Recognition of a DUF1801 protein by a nanobody

The target was the DUF1801 domain-containing protein of Hyphobacterium sp.

Target sequence: MTKTPNTYFAQIEESLAPIALALRETVLRAAPELTEKLAWGFPCYVGKERIFSIIAQSGWVNLQLWYGAALADRFGRIEGTGKSLRHVKIRSLGEVDDGLAEIIKAAIVLDASDPRRVA

Starting nanobody, numbered sequentially along its chain: QVKLQESGGGLVQPGGSLRLSCASSVPIFSGYDVGWYRQAPGKQRELVAGIFYDGTPYYADSVKGRFTISRDDAKNTVFLQMNSLTTEDTAVYYCNAMSIRRGVFEEYWGQGTQVTVSS

Co-folded model of the target and the binder:
């Protein structure tokens, strides 16, 4: 069995699949030049550095923000306590909205401006 | 070149504990995620636990609450404390170090250490 980002998304449970696919679409639409590949079995999106991962959980989908600590003061939906890694929990398709798209754009801008310097 | 050496495997009774170590030949904690995979007979290798380069831990659902990952930066060593072991934890455990950035993927594997849980 060949593991790819496509097989990861195809195996997500029915109730979460629309959320995960909408997240994937939003990330790739915002920055189609990002490399999408599996890292430790999860879809990872890479510019200069890792920017996002999409991880289905039990009952929600996490959008992982690898340098999200630098954005946390700007966006109340950003959660977590790591030194740089943060996440946004998405529990319904309606939460894949313009506010989330702004977080995604901000993370892409951060990657372009050297995210390791900010954290 | 990164070289990884596992130790601490062995035979243990159900309910028992083991502590695995993975020592690196070079400093790795400024640039690599370090994790533990396991492979039971007839099964695919699976990620069990890891420490991302920023120190954030990750655990697979099957081991949450029973396994604890940690690192000692001065010794370039990652530890996996495995408690409340069951026969389902029997496997070869492999240390993995991984780095993804700027389109470059690096990955290194140890040789593995056998853990056998049997009464």
């Amino acid at each position: 069995m060949t593991k790819t980002p496509n097989t990861y998304f195809a195996q997500i449970e029915e109730s979460l699949a629309p959320i995960a696919l909408a997240l994937r679409e939003t990330v790739l639409r915002a920055a189609p030049e990002l490399t999408e590949k599996l890292a430790w079995g999860f879809p990872c999106y890479v510019g200069k550095e890792r920017i996002f991962s999409i991880i289905a959980q039990s009952g929600w989908v996490n959008l992982q923000l690898w340098y999200g600590a630098a954005l946390a003061d700007r966006f109340g939906r950003i959660e977590g306590t790591g030194k740089s890694l943060r996440h946004v929990k998405i529990r319904s398709l309606g939460e894949v909205d313009d506010g989330l798209a702004e977080i995604i754009k901000a993370a892409i801008v951060l990657d372009a401006s050297d995210p390791r310097r900010v954290a | 070149q990164v070289k990884l050496q596992e130790s601490g495997g062995g035979l243990v009774q159900p309910g028992g504990s083991l502590r695995l170590s993975c020592a690196s030949s070079v400093p790795i904690f400024s640039g690599y995620d370090v994790g533990w995979y396991r492979q039971a007979p007839g099964k695919q290798r699976e990620l069990v636990a890891g420490i991302f380069y920023d120190g954030t831990p990750y655990y697979a659902d099957s081991v949450k609450g029973r396994f604890t990952i940690s690192r000692d930066d001065a010794k370039n060593t990652v530890f996996l404390q495995m408690n409340s072991l069951t026969t389902e934890d029997t496997a070869v455990y492999y240390c993995n170090a991984m780095s993804i950035r700027r389109g470059v993927f690096e990955e290194y594997w140890g040789q593995g250490t056998q853990v056998t849980v049997s009464s």

All structures and effects on binding described here were predicted by computation, and none was measured.

Variant 1. The substitution p.Asp33Ser replaced an aspartate in the binder's CDR1 that lay against target Trp40 and formed a salt bridge with target Arg50. The predicted outcome, with the starting design as the incumbent, was a large loss. No binding pose could be assigned with confidence. Serine is shorter and uncharged, so the likely cost was the missing partner for the arginine.

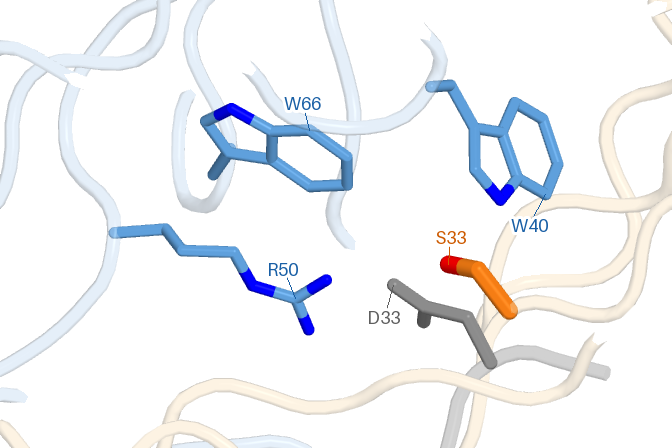
The p.Asp33Ser site, with the old side chain in gray, the new one in orange, and target Trp40, Arg50 and Trp66 in blue. Dashes in these pictures mark polar contacts in a single prediction; the discussion ignores those that don't recur across predictions.

Variant 2. In p.Asp54Tyr + p.Asn96Thr, the CDR2 aspartate had hydrogen-bonded to the backbone of target Ser84 and Leu85, and the CDR3 asparagine to target Trp40. With both substitutions present, the binder's hold was predicted to loosen greatly, and its placement became uncertain. A bulky tyrosine probably could not reproduce the backbone bonds of a compact carboxylate, although the threonine may have contributed.

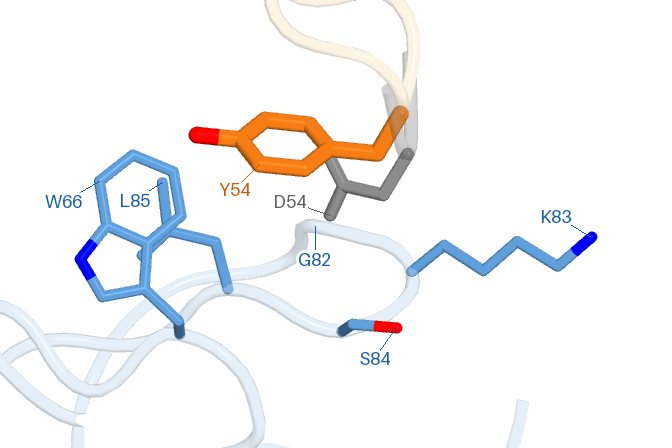
The p.Asp54Tyr site beside target Trp66 and the Gly82 to Leu85 segment.

Variant 3. The pair p.Gly35Val + p.Gly50Val added side chains at CDR1 and CDR2 positions that had only grazed target Trp40. It left the nanobody an about equally good binder in the prediction, and was not retained. Both valines remained at the margin of Trp40, which gained a contact with binder Ile100 and lost its hydrogen bond to binder Asn96. These changes may have offset each other.

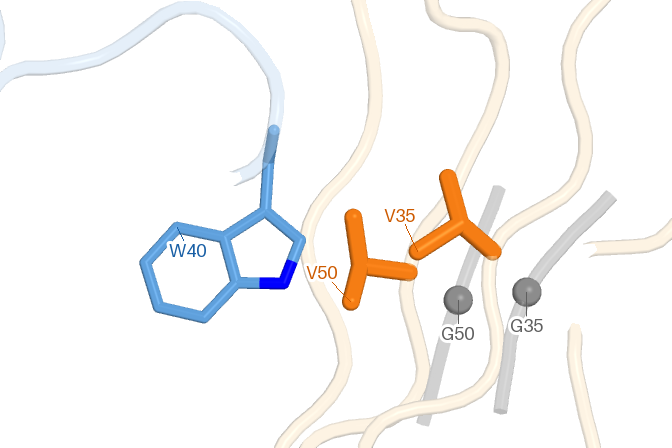
The substitutions p.Gly35Val + p.Gly50Val with target Trp40.

Variant 4. In p.Phe52Tyr + p.Met98Leu, the CDR2 phenylalanine had rested on target Trp40, Trp66 and Leu85, and the CDR3 methionine on target Ala39 and Trp40. The prediction was that the pair strengthened binding, and this variant became the incumbent. Both new residues kept the same partners, while binder Arg101 gained a salt bridge with target Glu49. That bridge, or a better fit of similar side chains on the nonpolar surface, could explain the gain, but neither substitution could be credited alone.

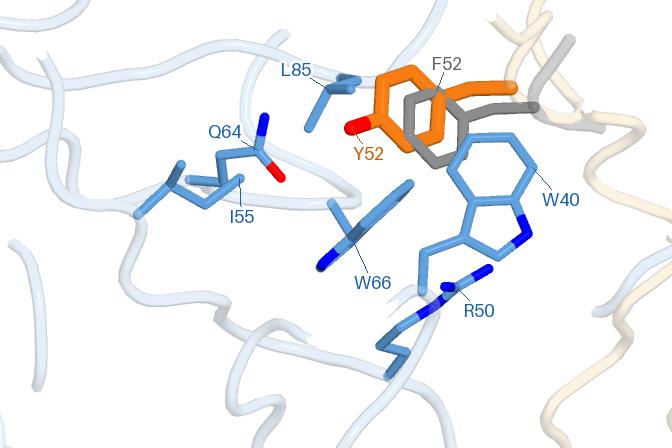
The p.Phe52Tyr site among target Trp40, Gln64, Trp66 and Leu85.

Variant 5. The pair p.Ser30Leu + p.Thr56Leu altered a CDR1 serine without a lasting target contact and a CDR2 threonine that leaned on target Leu85. It rendered the binder less potent in the model and was set aside. Leu56 reached target Gly82 as well as Leu85, and Leu30 stayed unengaged, but binder Tyr37, Asn96 and Leu98 lost interactions with target Trp40. Extra bulk may have shifted the binder away from that tryptophan.

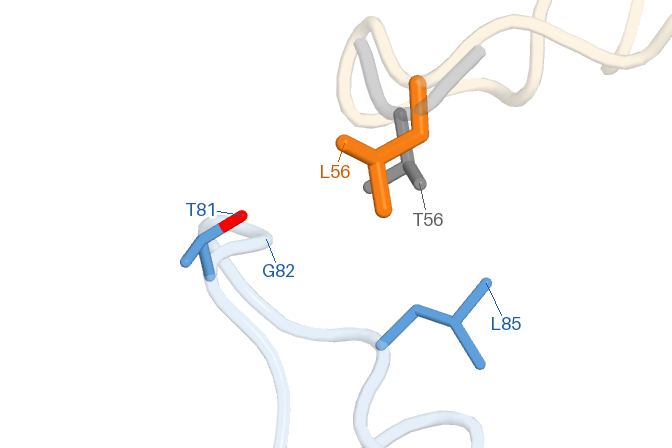
The p.Thr56Leu site with target Thr81, Gly82 and Leu85.

Variant 6. Both substitutions in p.Ser30Ile + p.Val34Trp lay in CDR1, where the serine had no regular partner and the valine only brushed target Trp40. Measured against the incumbent, the computed outcome was a loss. The contacts were essentially unchanged and did not explain it. Position 34 usually faces into a nanobody's core, so tryptophan might have strained the fold.

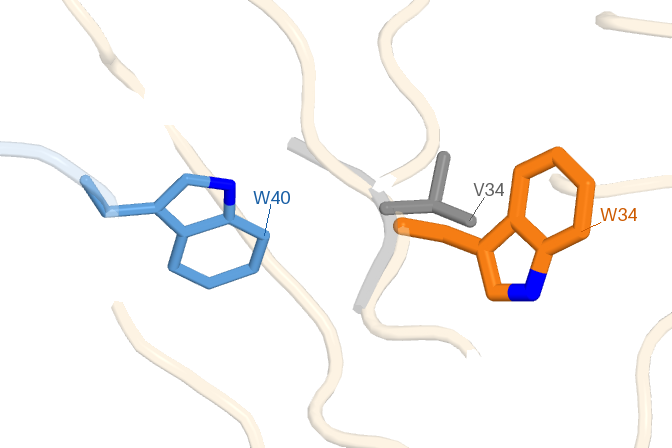
The p.Val34Trp site near target Trp40.

Variant 7. The pair p.Tyr58Arg + p.Arg101Leu replaced a CDR2 tyrosine lying against target Phe42 and the CDR3 arginine paired with target Glu49. With these in place, the modelled hold loosened sharply. Arg58 still met Phe42 and bonded to the backbone of target Trp40, and binder Tyr53 gained contact with target Tyr67, but Leu101 merely skimmed target Lys48, Glu49 and Arg116. The added contacts apparently could not make up for losing the salt bridge, the aromatic ring, or both.

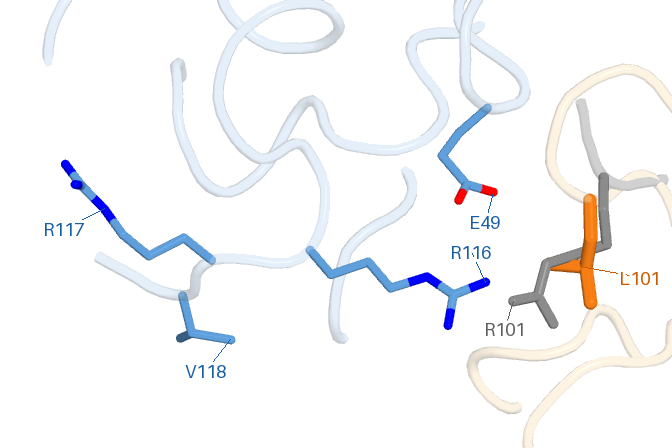
The p.Arg101Leu site with target Glu49, Arg116, Arg117 and Val118.

Variant 8. In p.Gly50Lys + p.Asp54Leu, both in CDR2, the glycine had scarcely reached target Trp40, while the aspartate lay against target Ser84 and bonded to the backbone from Lys83 to Leu85. The pair left a far weaker predicted binder, with no reliable pose. A leucine side chain cannot accept hydrogen bonds, and lysine would bring bulk and charge into a largely nonpolar region. Either might have been enough.

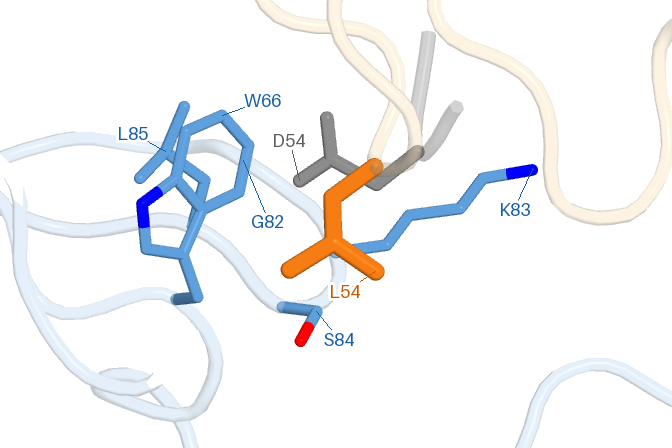
The p.Asp54Leu site, laid onto the earlier design's pose, with target Trp66 and Gly82 to Leu85.

Variant 9. The pair p.Asp33Asn + p.Tyr58Phe changed the CDR1 aspartate that engaged target Trp40 and Arg50, and the CDR2 tyrosine beside target Phe42. The calculation indicated greatly weakened binding and gave no dependable arrangement of the complex. Asparagine keeps the size of aspartate but lacks its charge. Together with variant 1, this pointed to the salt bridge, though a role for the tyrosine hydroxyl was not excluded.

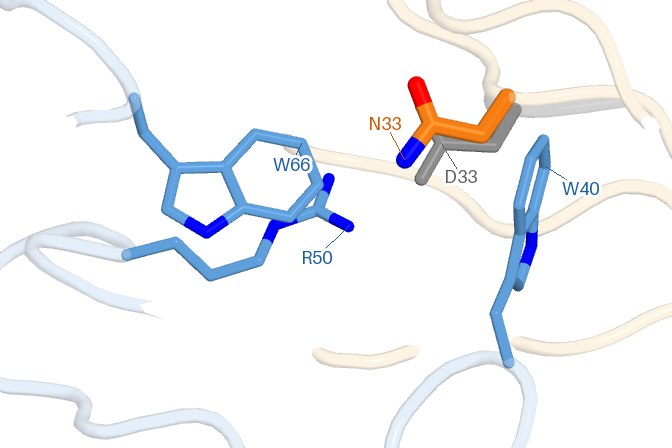
The p.Asp33Asn site with target Trp40, Arg50 and Trp66.

Variant 10. The substitution p.Asn96Val replaced the CDR3 amide that hydrogen-bonded to target Trp40. It rendered the binder about as potent as the incumbent in the prediction, and was not adopted. Val96 settled against Trp40, binder Asp33 took over the hydrogen bonding, and binder Tyr53 met target Arg50. The tryptophan seemed able to exchange polar partners at little cost.

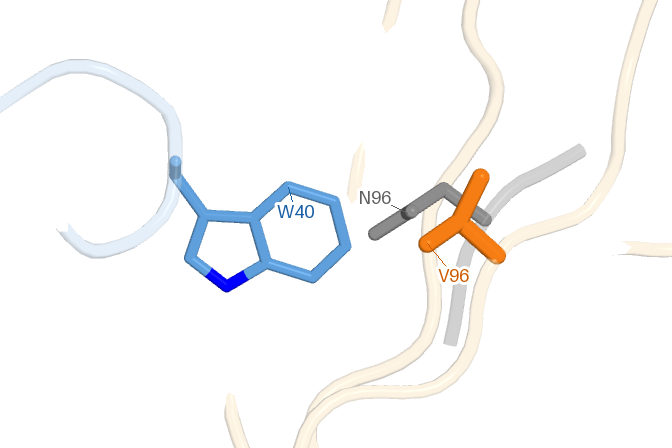
The p.Asn96Val site beside target Trp40.

Variant 11. In p.Gly31Pro + p.Tyr53Asn, the CDR1 glycine had no persistent contact, whereas the CDR2 tyrosine rested on target Trp66 and bonded to its backbone. The predicted outcome was a wash, and the incumbent stood. Neither new residue engaged the target steadily, and binder Tyr37 and Asn96 lost their interactions with target Trp40. A new hydrogen bond from binder Tyr52 to target Gln64 may have compensated in part.

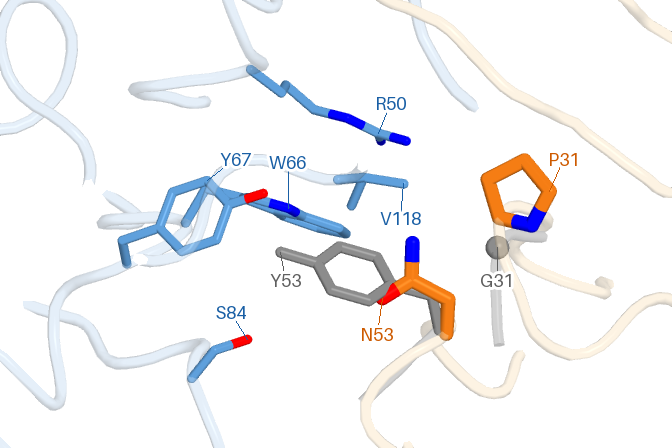
The substitutions p.Gly31Pro + p.Tyr53Asn with target Arg50, Trp66, Tyr67 and Ser84.

Variant 12. The substitution p.Phe105Tyr added a hydroxyl to the CDR3 ring that lay along target Lys37. With it present, the binder's grip was expected to stay about the same, so the incumbent was kept. Tyrosine made the same contact, suggesting that the ring did the work and the hydroxyl found no useful partner.

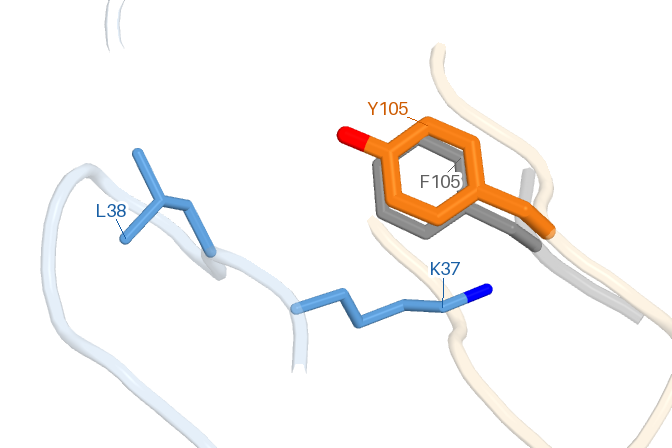
The p.Phe105Tyr site with target Lys37 and Leu38.

Variant 13. The substitution p.Tyr53Phe removed the hydroxyl from the CDR2 tyrosine that touched target Trp66 and bonded to its backbone. It left the nanobody a stronger predicted binder and supplied the new incumbent. Phe53 gave up the hydrogen bond but nestled against target Trp66, Tyr67 and Ser84, while binder Ile100 reached target Ala39. With no hydroxyl to satisfy, the ring probably seated itself more fully on this aromatic patch.

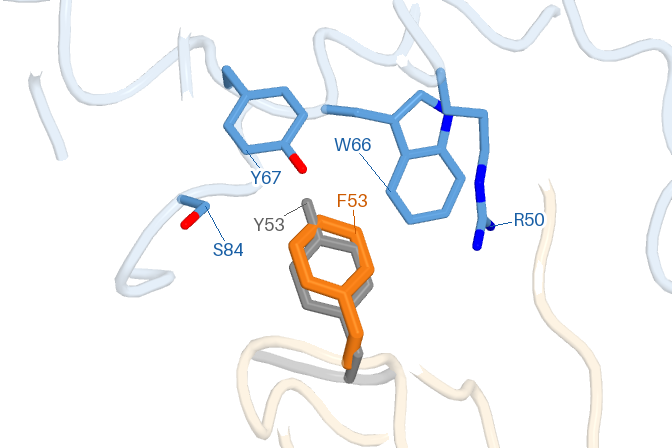
The p.Tyr53Phe site among target Arg50, Trp66, Tyr67 and Ser84.

Variant 14. The pair p.Asp33Ile + p.Arg102Glu replaced the CDR1 partner of target Trp40 and Arg50, and a CDR3 arginine that covered target Gly47 and Lys48 and shared a backbone hydrogen bond with the latter. The prediction was that binding weakened severely, and no trustworthy pose emerged. This again fitted a need for negative charge at binder position 33, although placing a glutamate near target Glu49 could also have been costly.

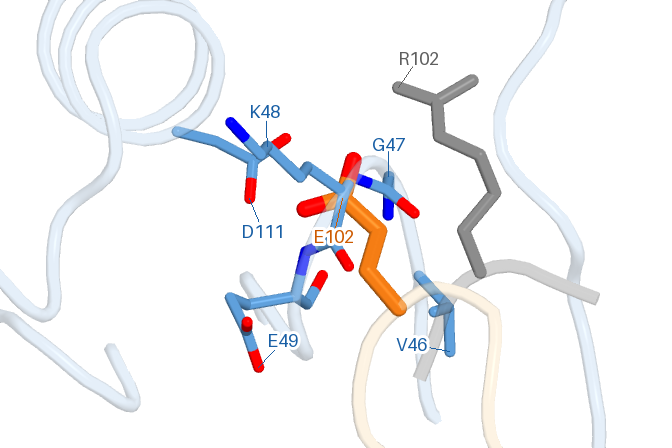
The p.Arg102Glu site, laid onto the earlier design's pose, with target Val46 to Glu49 and Asp111.

Variant 15. The substitution p.Arg101Trp replaced the CDR3 arginine that formed a salt bridge with target Glu49 but also sat near the like charge of target Arg116. Relative to the incumbent, it rendered the binder less potent in the model. Trp101 lay against Arg116, but the bridge disappeared, as did the packing of binder Ile100 and Arg102 against target Ala39 and Lys48, respectively. Pairing with Glu49 was apparently worth more than relief from the repulsion.

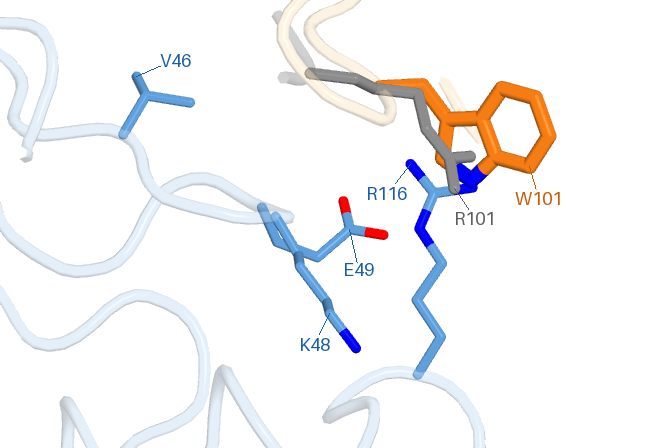
The p.Arg101Trp site with target Val46, Lys48, Glu49 and Arg116.

Variant 16. In p.Tyr52Leu + p.Arg102Gln, the CDR2 tyrosine had spanned target Trp40, Trp66 and Leu85, and the CDR3 arginine had lain along target Gly47 and Lys48. The computed outcome was a large loss. Both replacements kept those partners, and Gln102 added a backbone bond to Gly47. However, binder Tyr37 and Asn96 lost their interactions with Trp40, and binder Asp54 its packing against target Ser84. A flat ring at position 52 may have helped to seat the neighbouring residues, but the lost arginine charge could also have mattered.

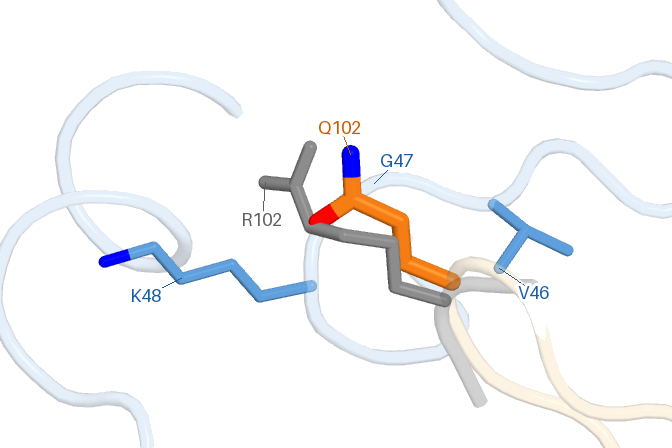
The p.Arg102Gln site with target Val46, Gly47 and Lys48.

Variant 17. The pair p.Val34Met + p.Phe105Ser changed the CDR1 valine at the fringe of target Trp40 and the CDR3 ring on target Lys37. With both present, the hold was predicted to loosen. Met34 remained peripheral, and Ser105 hydrogen-bonded to Lys37. An exposed hydrogen bond may have been a poor exchange for a ring against the lysine's hydrocarbon chain, or added bulk at position 34 may have hurt, as suspected in variant 6.

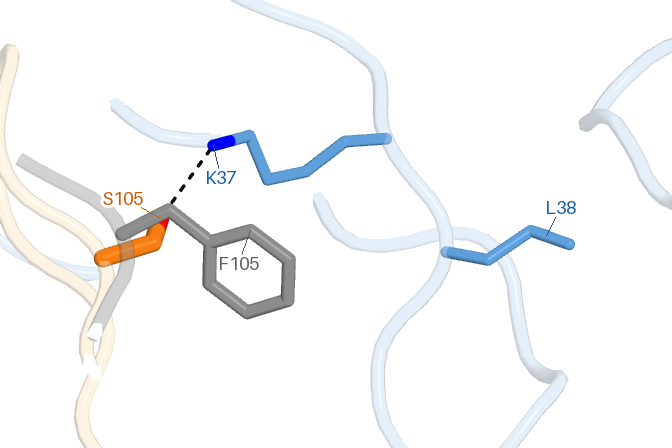
The p.Phe105Ser site with target Lys37 and Leu38.

Variant 18. The CDR2 pair p.Tyr52Ile + p.Asp54His replaced the ring on target Trp40, Trp66 and Leu85 and the carboxylate bonded to the target backbone from Lys83 to Leu85. It left a much weaker binder in the prediction, with an unresolved binding geometry. Every variant lacking Asp54 had behaved this way, suggesting that its backbone bonds were an anchor, though each had carried a second substitution.

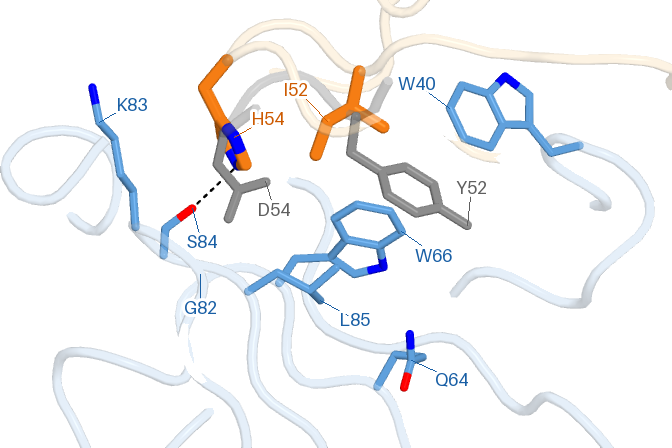
The substitutions p.Tyr52Ile + p.Asp54His with target Trp40, Gln64, Trp66 and Gly82 to Leu85.

Variant 19. In p.Gly50Val + p.Asn96Val, the CDR2 glycine had hardly met target Trp40, and the CDR3 asparagine had hydrogen-bonded to it. The calculation indicated strengthened binding, and the variant became the incumbent. Both valines pressed against Trp40, and binder Asp33 supplied the hydrogen bond. Binder Tyr52, Ile100 and Arg102 gave up packing against target Trp40, Ala39 and Lys48, respectively. The valines probably formed a snugger nonpolar seat together, since neither had brought a gain in variant 3 or 10, although the surrounding sequences had differed there.

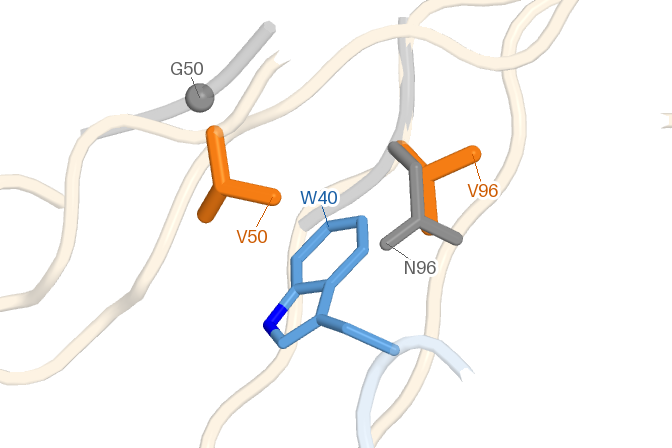
The substitutions p.Gly50Val + p.Asn96Val with target Trp40.

The best design overall was variant 19, which carried p.Gly50Val + p.Phe52Tyr + p.Tyr53Phe + p.Asn96Val + p.Met98Leu. It was predicted to bind far better than the starting nanobody, and its interface was modelled with confidence.

Final sequence: QVKLQESGGGLVQPGGSLRLSCASSVPIFSGYDVGWYRQAPGKQRELVAVIYFDGTPYYADSVKGRFTISRDDAKNTVFLQMNSLTTEDTAVYYCVALSIRRGVFEEYWGQGTQVTVSS

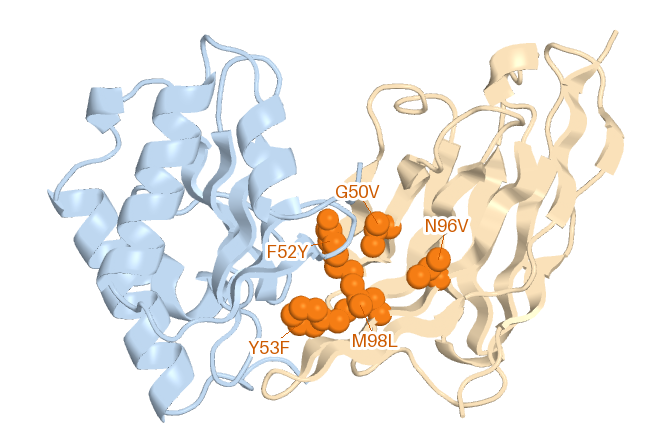
The whole final complex, with the target in pale blue, the binder in pale orange, and side chains that differ from the start as orange spheres.

The predictions favored a binder that surrounded target Trp40 with largely nonpolar side chains, here Tyr37, Leu47, Val50, Val96 and Leu98, while still offering it a hydrogen bond. Binder Asp33 provided that bond and paired with target Arg50, and binder Asp54 held the target backbone from Lys83 to Leu85. Every variant that replaced either aspartate fared far worse, though only Asp33 was tested alone.

Around this centre, the favored design placed binder Tyr52 and Phe53 against target Trp66 and its neighbours, and binder Tyr58 against target Phe42. In CDR3, the predictions favored Arg101 opposite target Glu49 and accepted either phenylalanine or tyrosine at position 105 against target Lys37. They argued against removing the charges at binder positions 33, 54 and 101. Less certainly, because the substitutions came in pairs, they also disfavored losing Arg102 or the rings at 52, 58 and 105, enlarging residues 30, 34 or 56, and placing lysine at 50. Additional contacts alone did not ensure better predicted binding, and the gains came from modest changes in shape and polarity that kept the charged anchors in place.